Reshaping a minibinder against a bacterial dehydratase

The surface covered by the binder was a patch of strands and loops on a dehydratase from Alphaproteobacteria, where hydrophobic side chains lay among acidic and basic ones. The 66-residue minibinder met it with two helices and their connecting loop. All structures and binding effects described here were predicted by computation, and none is an experimental result.

Target sequence: MCMKYFEDIEVGEVWDLGQRAVEAAEIIEFATQYDPQPFHTDAAAAEASFFDGLIASGWHTCAIVMELLANYIKTEGLASLGAPGMDSCRWLVPVRPGDVLHGRTTILEARPSASKPMGLITVRTEVFNQDKAKVVQLEGVAMYGCRPIEAGETA

Starting binder sequence: SPVEEAKLELRYIVKDAQFSFNNHAEIEPEEQFEAFMSKAAKFLANPDVREDAKAALARIEELYNQ

The predicted pose of the binder on its target:
């Protein structure tokens, strides 16, 4: 597989991250460990809540976004170096059992590092459900390695 | 039952719209509104829940305009 480097990423690109179904069992499992509020872990409590039924933790939705993005990075051979953080996260629509989430990433900005063989890209990642409603929007910076210089060449 | 499941789905649509409008209307609010309205409107085709769908549509519009 050929690697994709910072130089191969263009501003305005849209990455289709694919889709992924969400089921009640994983919602409960994640929230039991990481966000054990009653409306994420207990169906009866969730039915009695404002939400009228079980919903996923917002943090579980973010984990699913990373699953979709990590799989895309792997499939495309992107030279990922991780990210220094997240600039914003907005949860817009609850995620319910049986929802099918579709992700996309848009490249908003790209600049090379002044001192390291890497570039920084500003990205917006959006996730939509089966009804085309946006459930989460993330913005942040990700880092990708530059193409290696061949042995014997001068930089 | 199918009717009870459809009624539950309509309640979810209204609650999800309320959550969305209350928390961050600034991110594409017209598109979000239209998505919730479109989703609820699909239930108008089912005569067993048509009145429930009309009520949901009216409620979503009321919530959006608050």

Each candidate was made from, and compared with, the working design, meaning the best sequence up to that point.

1. Changing Q to G at position 18 lowered computed binding. The glutamine, in the first helix, had rested against target F50, and the candidate could not be placed reliably. Glycine removed that side chain and may also have loosened the helix.

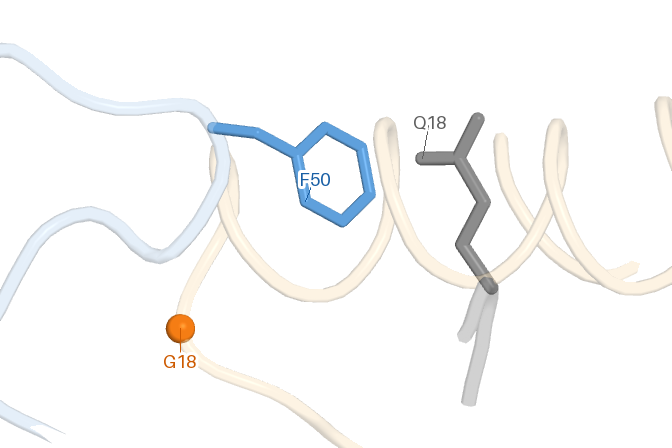
Q to G at position 18, overlaid on the earlier pose near target F50, with the old side chain gray, the new residue orange and the target blue. The close-ups each come from a single predicted structure, whose polar contacts are dashed; the discussion ignores those that don't recur across predictions.

2. K to S at position 15 was disfavored by the calculation. This first-helix lysine had lain against target F50 and D52 and hydrogen-bonded to the F50 backbone. Serine was probably too short to do the same, although its pose was uncertain.

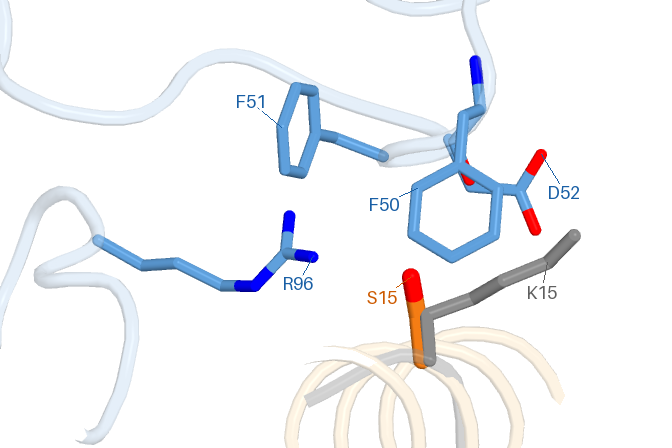
K to S at position 15, overlaid on the earlier pose near target F50 and D52.

3. A candidate combining F to I at position 19 with S to A at position 20 ranked lower. In the first helix, binder F19 had touched target F51, L92 and P94, while binder S20 had hydrogen-bonded to the L92 backbone. No dependable pose emerged, and either change could have been responsible.

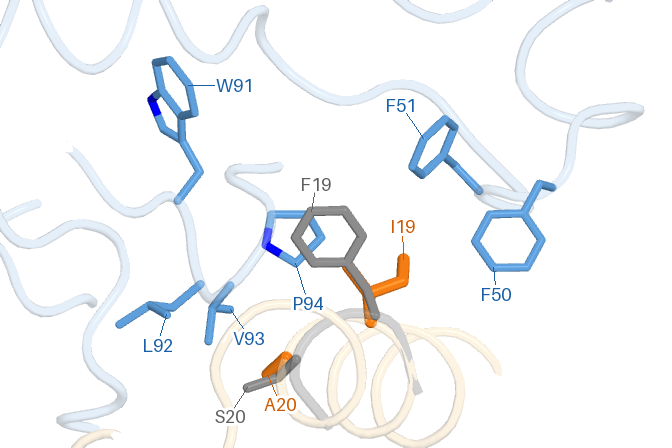
F to I at position 19 and S to A at position 20, near target F51, L92 and P94.

4. With K to L at position 15 and A to L at position 35, computed binding went down. Leucine could not supply the lysine's hydrogen bond, and in the second helix it may have crowded target A133, which the alanine had touched. The modelled complex was too uncertain to distinguish these possibilities.

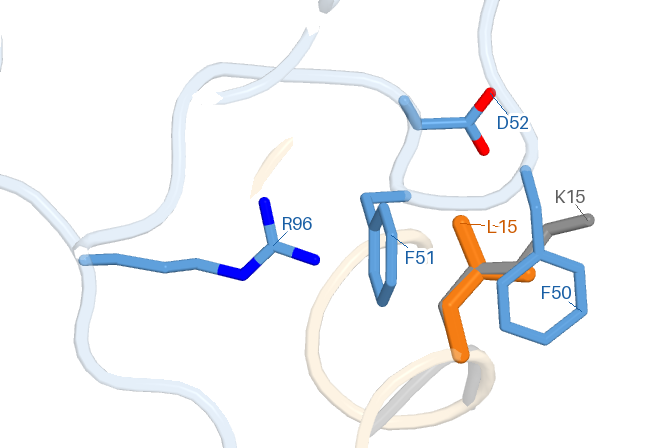
K to L at position 15, overlaid on the earlier pose near target F50 and D52.

5. Q to N at position 32 ranked far higher and gave a new working design. The shorter amide, in the second helix, kept the packing and backbone hydrogen bond with target K134 and also touched target A133. Binder E26 gained a salt bridge to target R90, while binder E28 lost both its bridge to K134 and its proximity to the like-charged target E126. The benefit may have come partly from this wider adjustment.

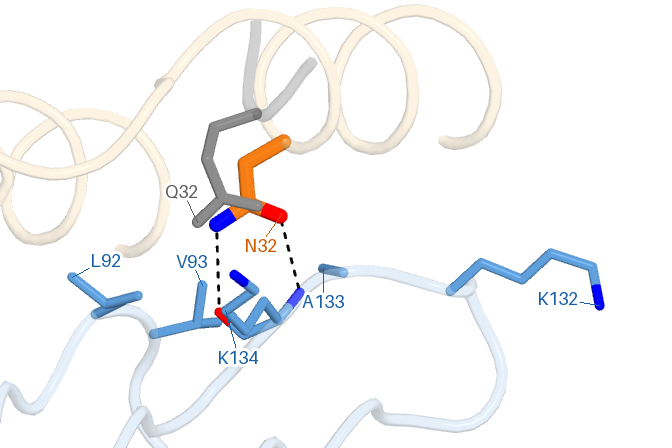
Q to N at position 32, beside target A133 and K134.

6. The calculation favored S to F at position 20 together with E to D at position 28, and both were carried forward. The phenylalanine traded a hydrogen bond for hydrophobic contact with target L92 and V93. In the binder's loop, D28 formed a salt bridge with target K134 despite lying near target E126, and H24 gained hydrogen bonds to target R90 and the W91 backbone. Neither change could be credited alone.

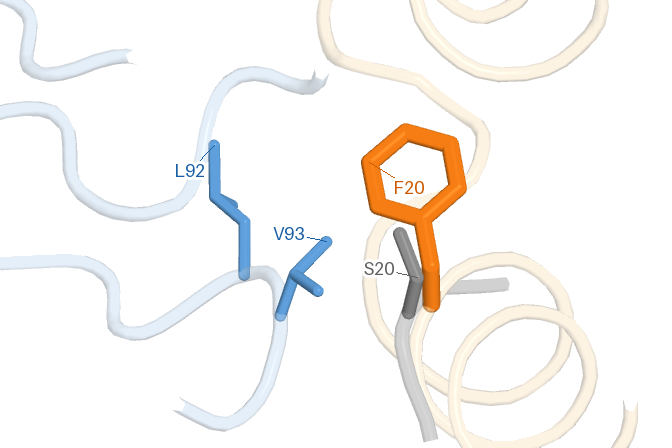
S to F at position 20, beside target L92 and V93.

7. L to K at position 8 left computed binding about level and was not kept. The first-helix leucine had only grazed target D52, and the lysine found no lasting partner despite its complementary charge.

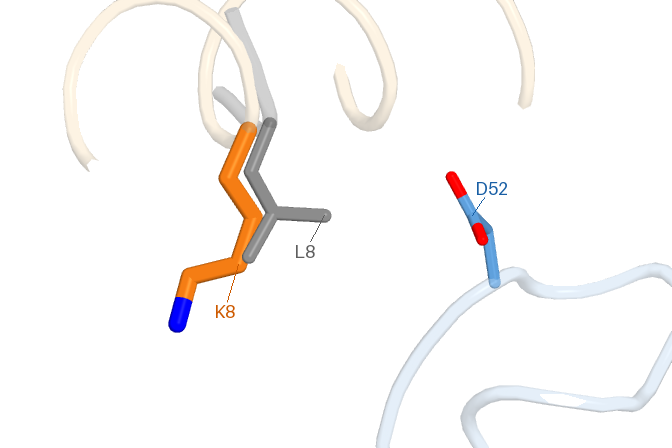
L to K at position 8, near target D52.

8. After D to L at position 28, computed binding fell sharply. Leucine still touched target K134 but could not pair with its charge, and binder H24 lost its hydrogen bond to target R90. The salt bridge apparently outweighed any repulsion from target E126.

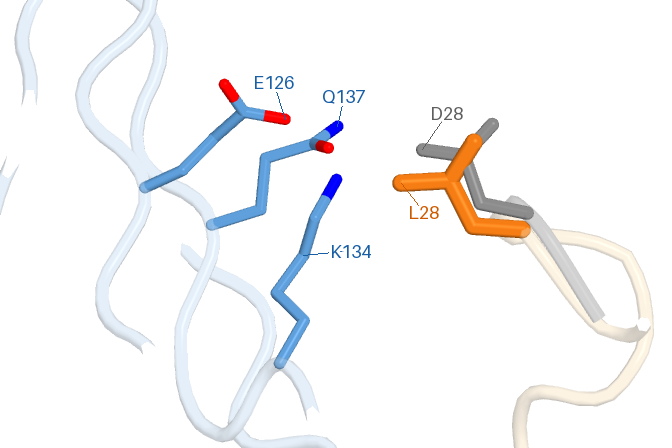
D to L at position 28, with target E126, K134 and Q137.

9. N to H at position 32 ranked about the same, so asparagine stayed. Histidine reproduced the packing against target A133 and K134 and the hydrogen bond to the K134 backbone, which probably made the two interchangeable.

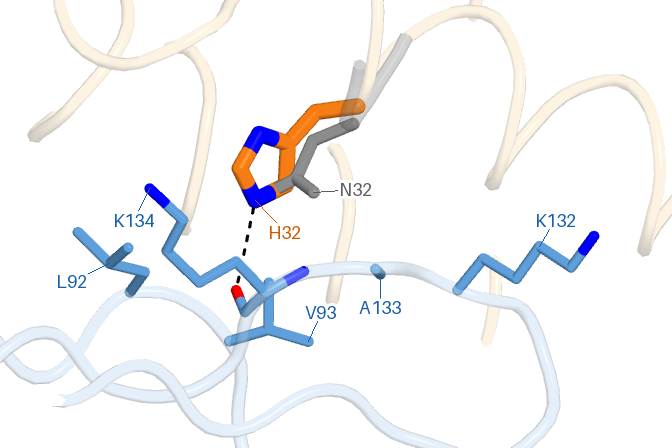
N to H at position 32, beside target A133 and K134.

10. The candidate with D to Q at position 16 was expected to be a weaker binder. This first-helix position kept its contact with target V93 but lost those with target P94 and R96, the latter a salt bridge. Binder Y12 also slipped off target D52 and G53, and new salt bridges elsewhere apparently did not compensate.

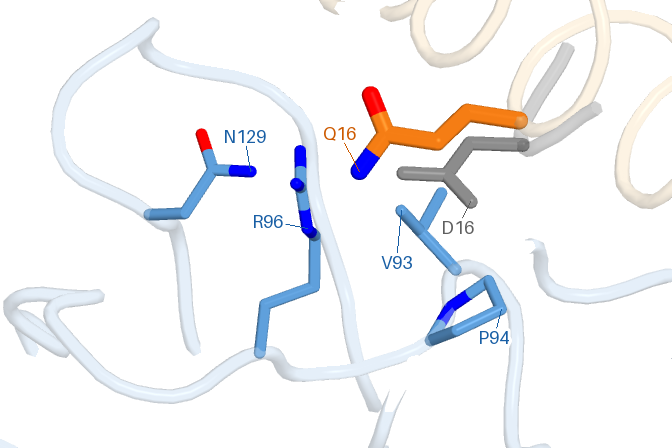
D to Q at position 16, with target V93, P94 and R96.

11. The calculation was indifferent to E to W at position 31, and glutamate was retained. It had only brushed target F128 and K134 from the second helix, whereas tryptophan lay against F128 and hydrogen-bonded to the backbone of target K132. The added contacts brought no evident benefit.

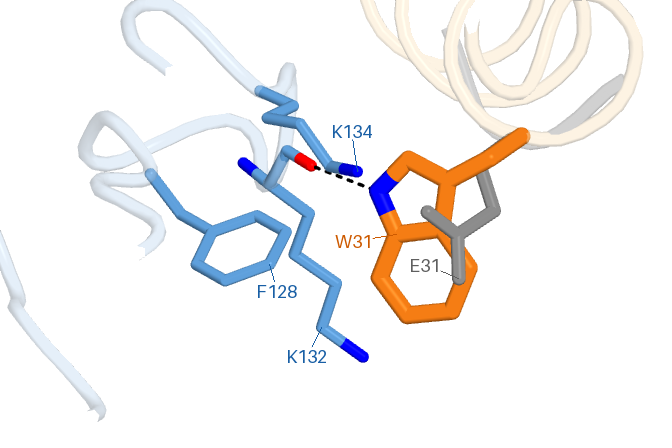
E to W at position 31, with target F128, K132 and K134.

12. Reverting N to Q at position 32 made little difference to the ranking and was not adopted. Glutamine now made the same contacts with target A133 and K134 as asparagine. The large advantage in candidate 5 may therefore have depended on the surrounding sequence, since altered at positions 20 and 28.

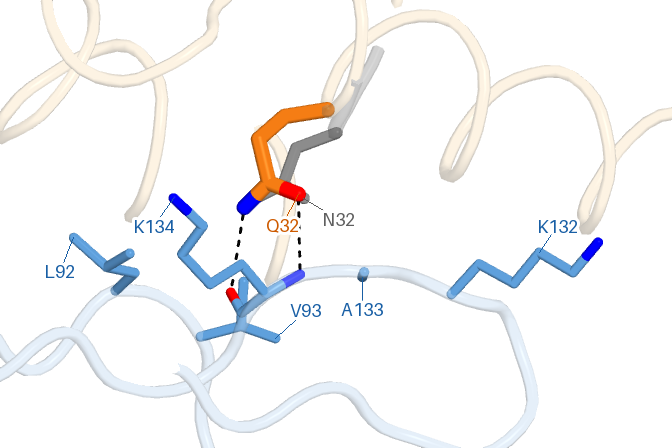
N to Q at position 32, beside target A133 and K134.

13. Y to R at position 12 raised computed binding and entered the working design. The first-helix tyrosine had rested on target D52, G53 and R96. Arginine hydrogen-bonded to the D52 backbone, while binder L8 gained packing and binder K15 a salt bridge with that same aspartate. Fuller engagement of this acidic site plausibly outweighed placing a positive charge near target R96.

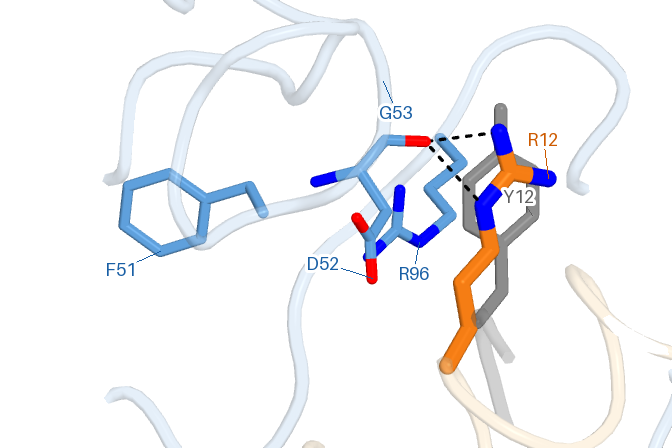
Y to R at position 12, with target D52, G53 and R96.

14. F to I at position 20 was strongly disfavored by the calculation. Isoleucine still touched target L92, although binder D16 lost contact with target P94. A side chain branched close to the backbone may have suited the helix poorly, but the contacts did not explain so large a drop.

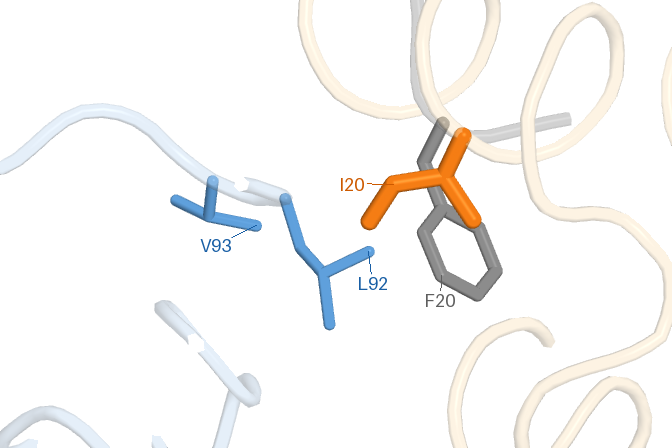
F to I at position 20, beside target L92 and V93.

15. R to Y at position 11 was expected to give a much weaker binder. A salt bridge from the first helix to target D52 gave way to simple packing, and binder L8 lost touch with that aspartate. A neutral ring seemed a poor substitute for a complementary charge.

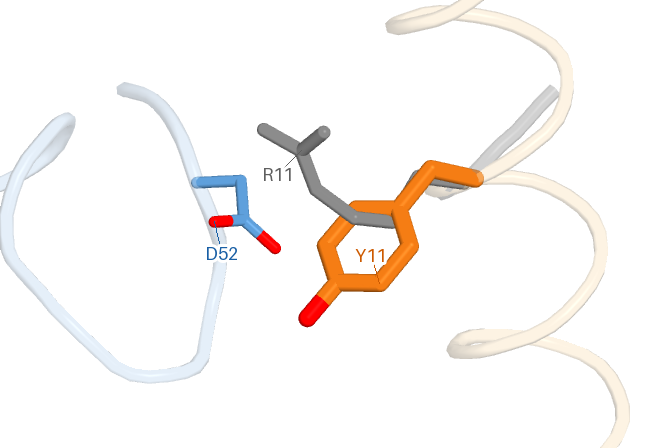
R to Y at position 11, beside target D52.

16. Computed binding held about steady with K to R at position 39, and lysine stayed. Both side chains reached from the second helix to form a salt bridge with target D131. Further bridges, from binder E31 to target R104 and binder K42 to D131, did not lift the ranking.

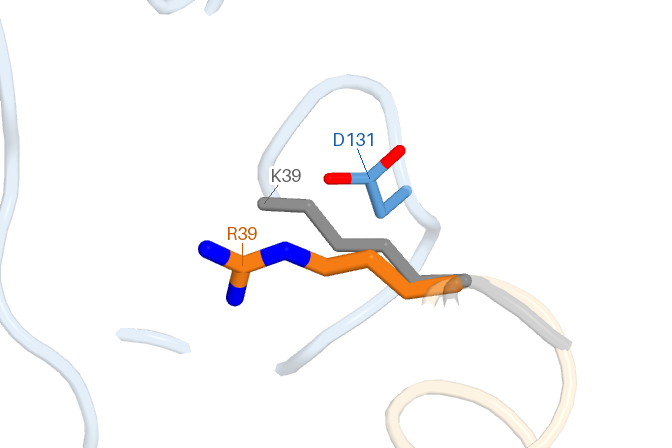
K to R at position 39, beside target D131.

17. F to V at position 20 ranked lower. Valine maintained contact with target L92, but binder E26 lost its bridge to target R90 and binder E31 left target F128. As with isoleucine, branching or the loss of the broad ring may have mattered. Size alone could not account for it, because the smaller valine cost less.

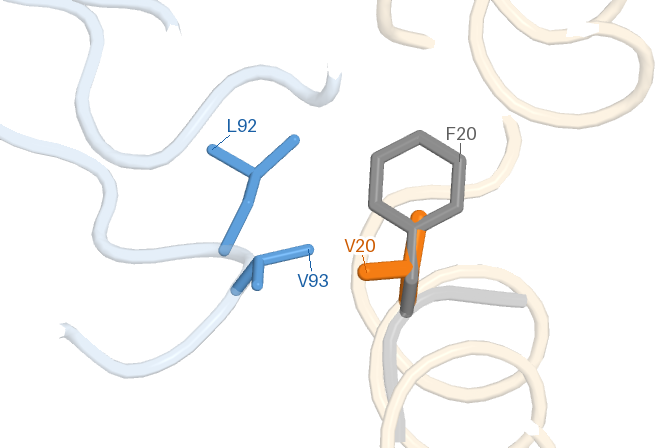
F to V at position 20, beside target L92 and V93.

18. E to A at position 9 sent computed binding far down. This first-helix glutamate had no persistent target partner, yet without it the binder could not be positioned with confidence. The contacts offered no explanation.

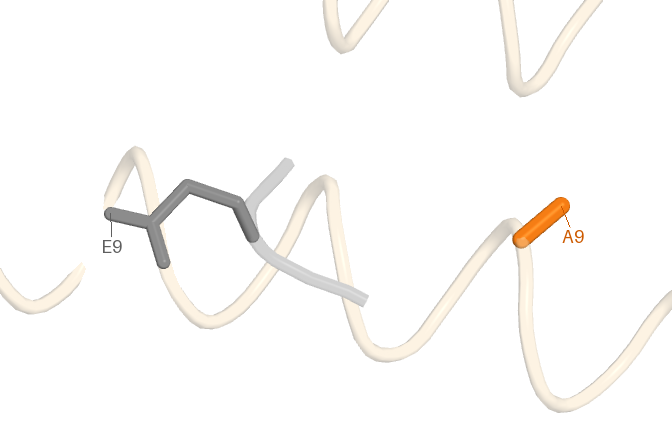
E to A at position 9, overlaid on the earlier pose, with no target residue close enough to draw.

19. Pairing F to M at position 19 with I to Y at position 27 produced a candidate that ranked far lower. Methionine left target L92 for F50, F51 and P94. The loop tyrosine kept the packing on target R90 and L92, reached target Q137 and hydrogen-bonded to R90, while binder N23 and H24 lost their own bonds to that arginine. Disturbing this network may have been costly, but the two changes were not tested separately.

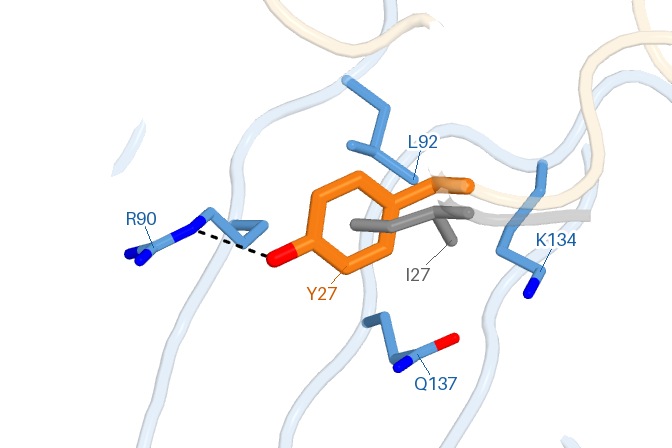
I to Y at position 27, with target R90, L92 and Q137.

The best design overall was candidate 13, which ranked far above the start and had a confidently predicted interface. It carried Y to R at position 12, S to F at position 20, E to D at position 28 and Q to N at position 32.

Final binder sequence: SPVEEAKLELRRIVKDAQFFFNNHAEIDPEENFEAFMSKAAKFLANPDVREDAKAALARIEELYNQ

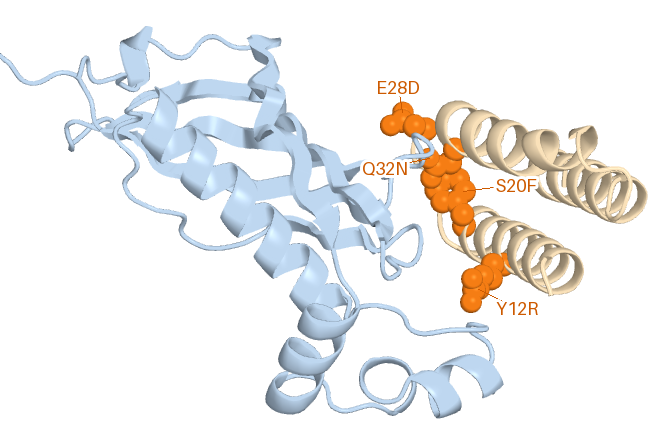
The final complex, with the target pale blue, the binder pale orange and side chains that differ from the start as orange spheres.

The predictions favored a binder with long, positive side chains at positions 11, 12 and 15 around target D52, and aspartate at position 16 beside target V93 and P94. Over target L92 they favored phenylalanine at position 20, accompanied by binder F19 and I27, which were changed only in pairs. Aspartate at position 28 suited target K134, while binder N23, H24 and E26 held target R90. Position 32 ultimately accepted asparagine, histidine or glutamine, each bonding to the K134 backbone, and position 39 accepted lysine or arginine opposite target D131.

The calculation disfavored the neutral replacements tried at positions 9, 11, 15, 16 and 28, glycine at position 18, and isoleucine or valine at position 20. On this surface, preserving charge pairs and the fit over target L92 appeared to matter more to predicted binding than simply adding contacts.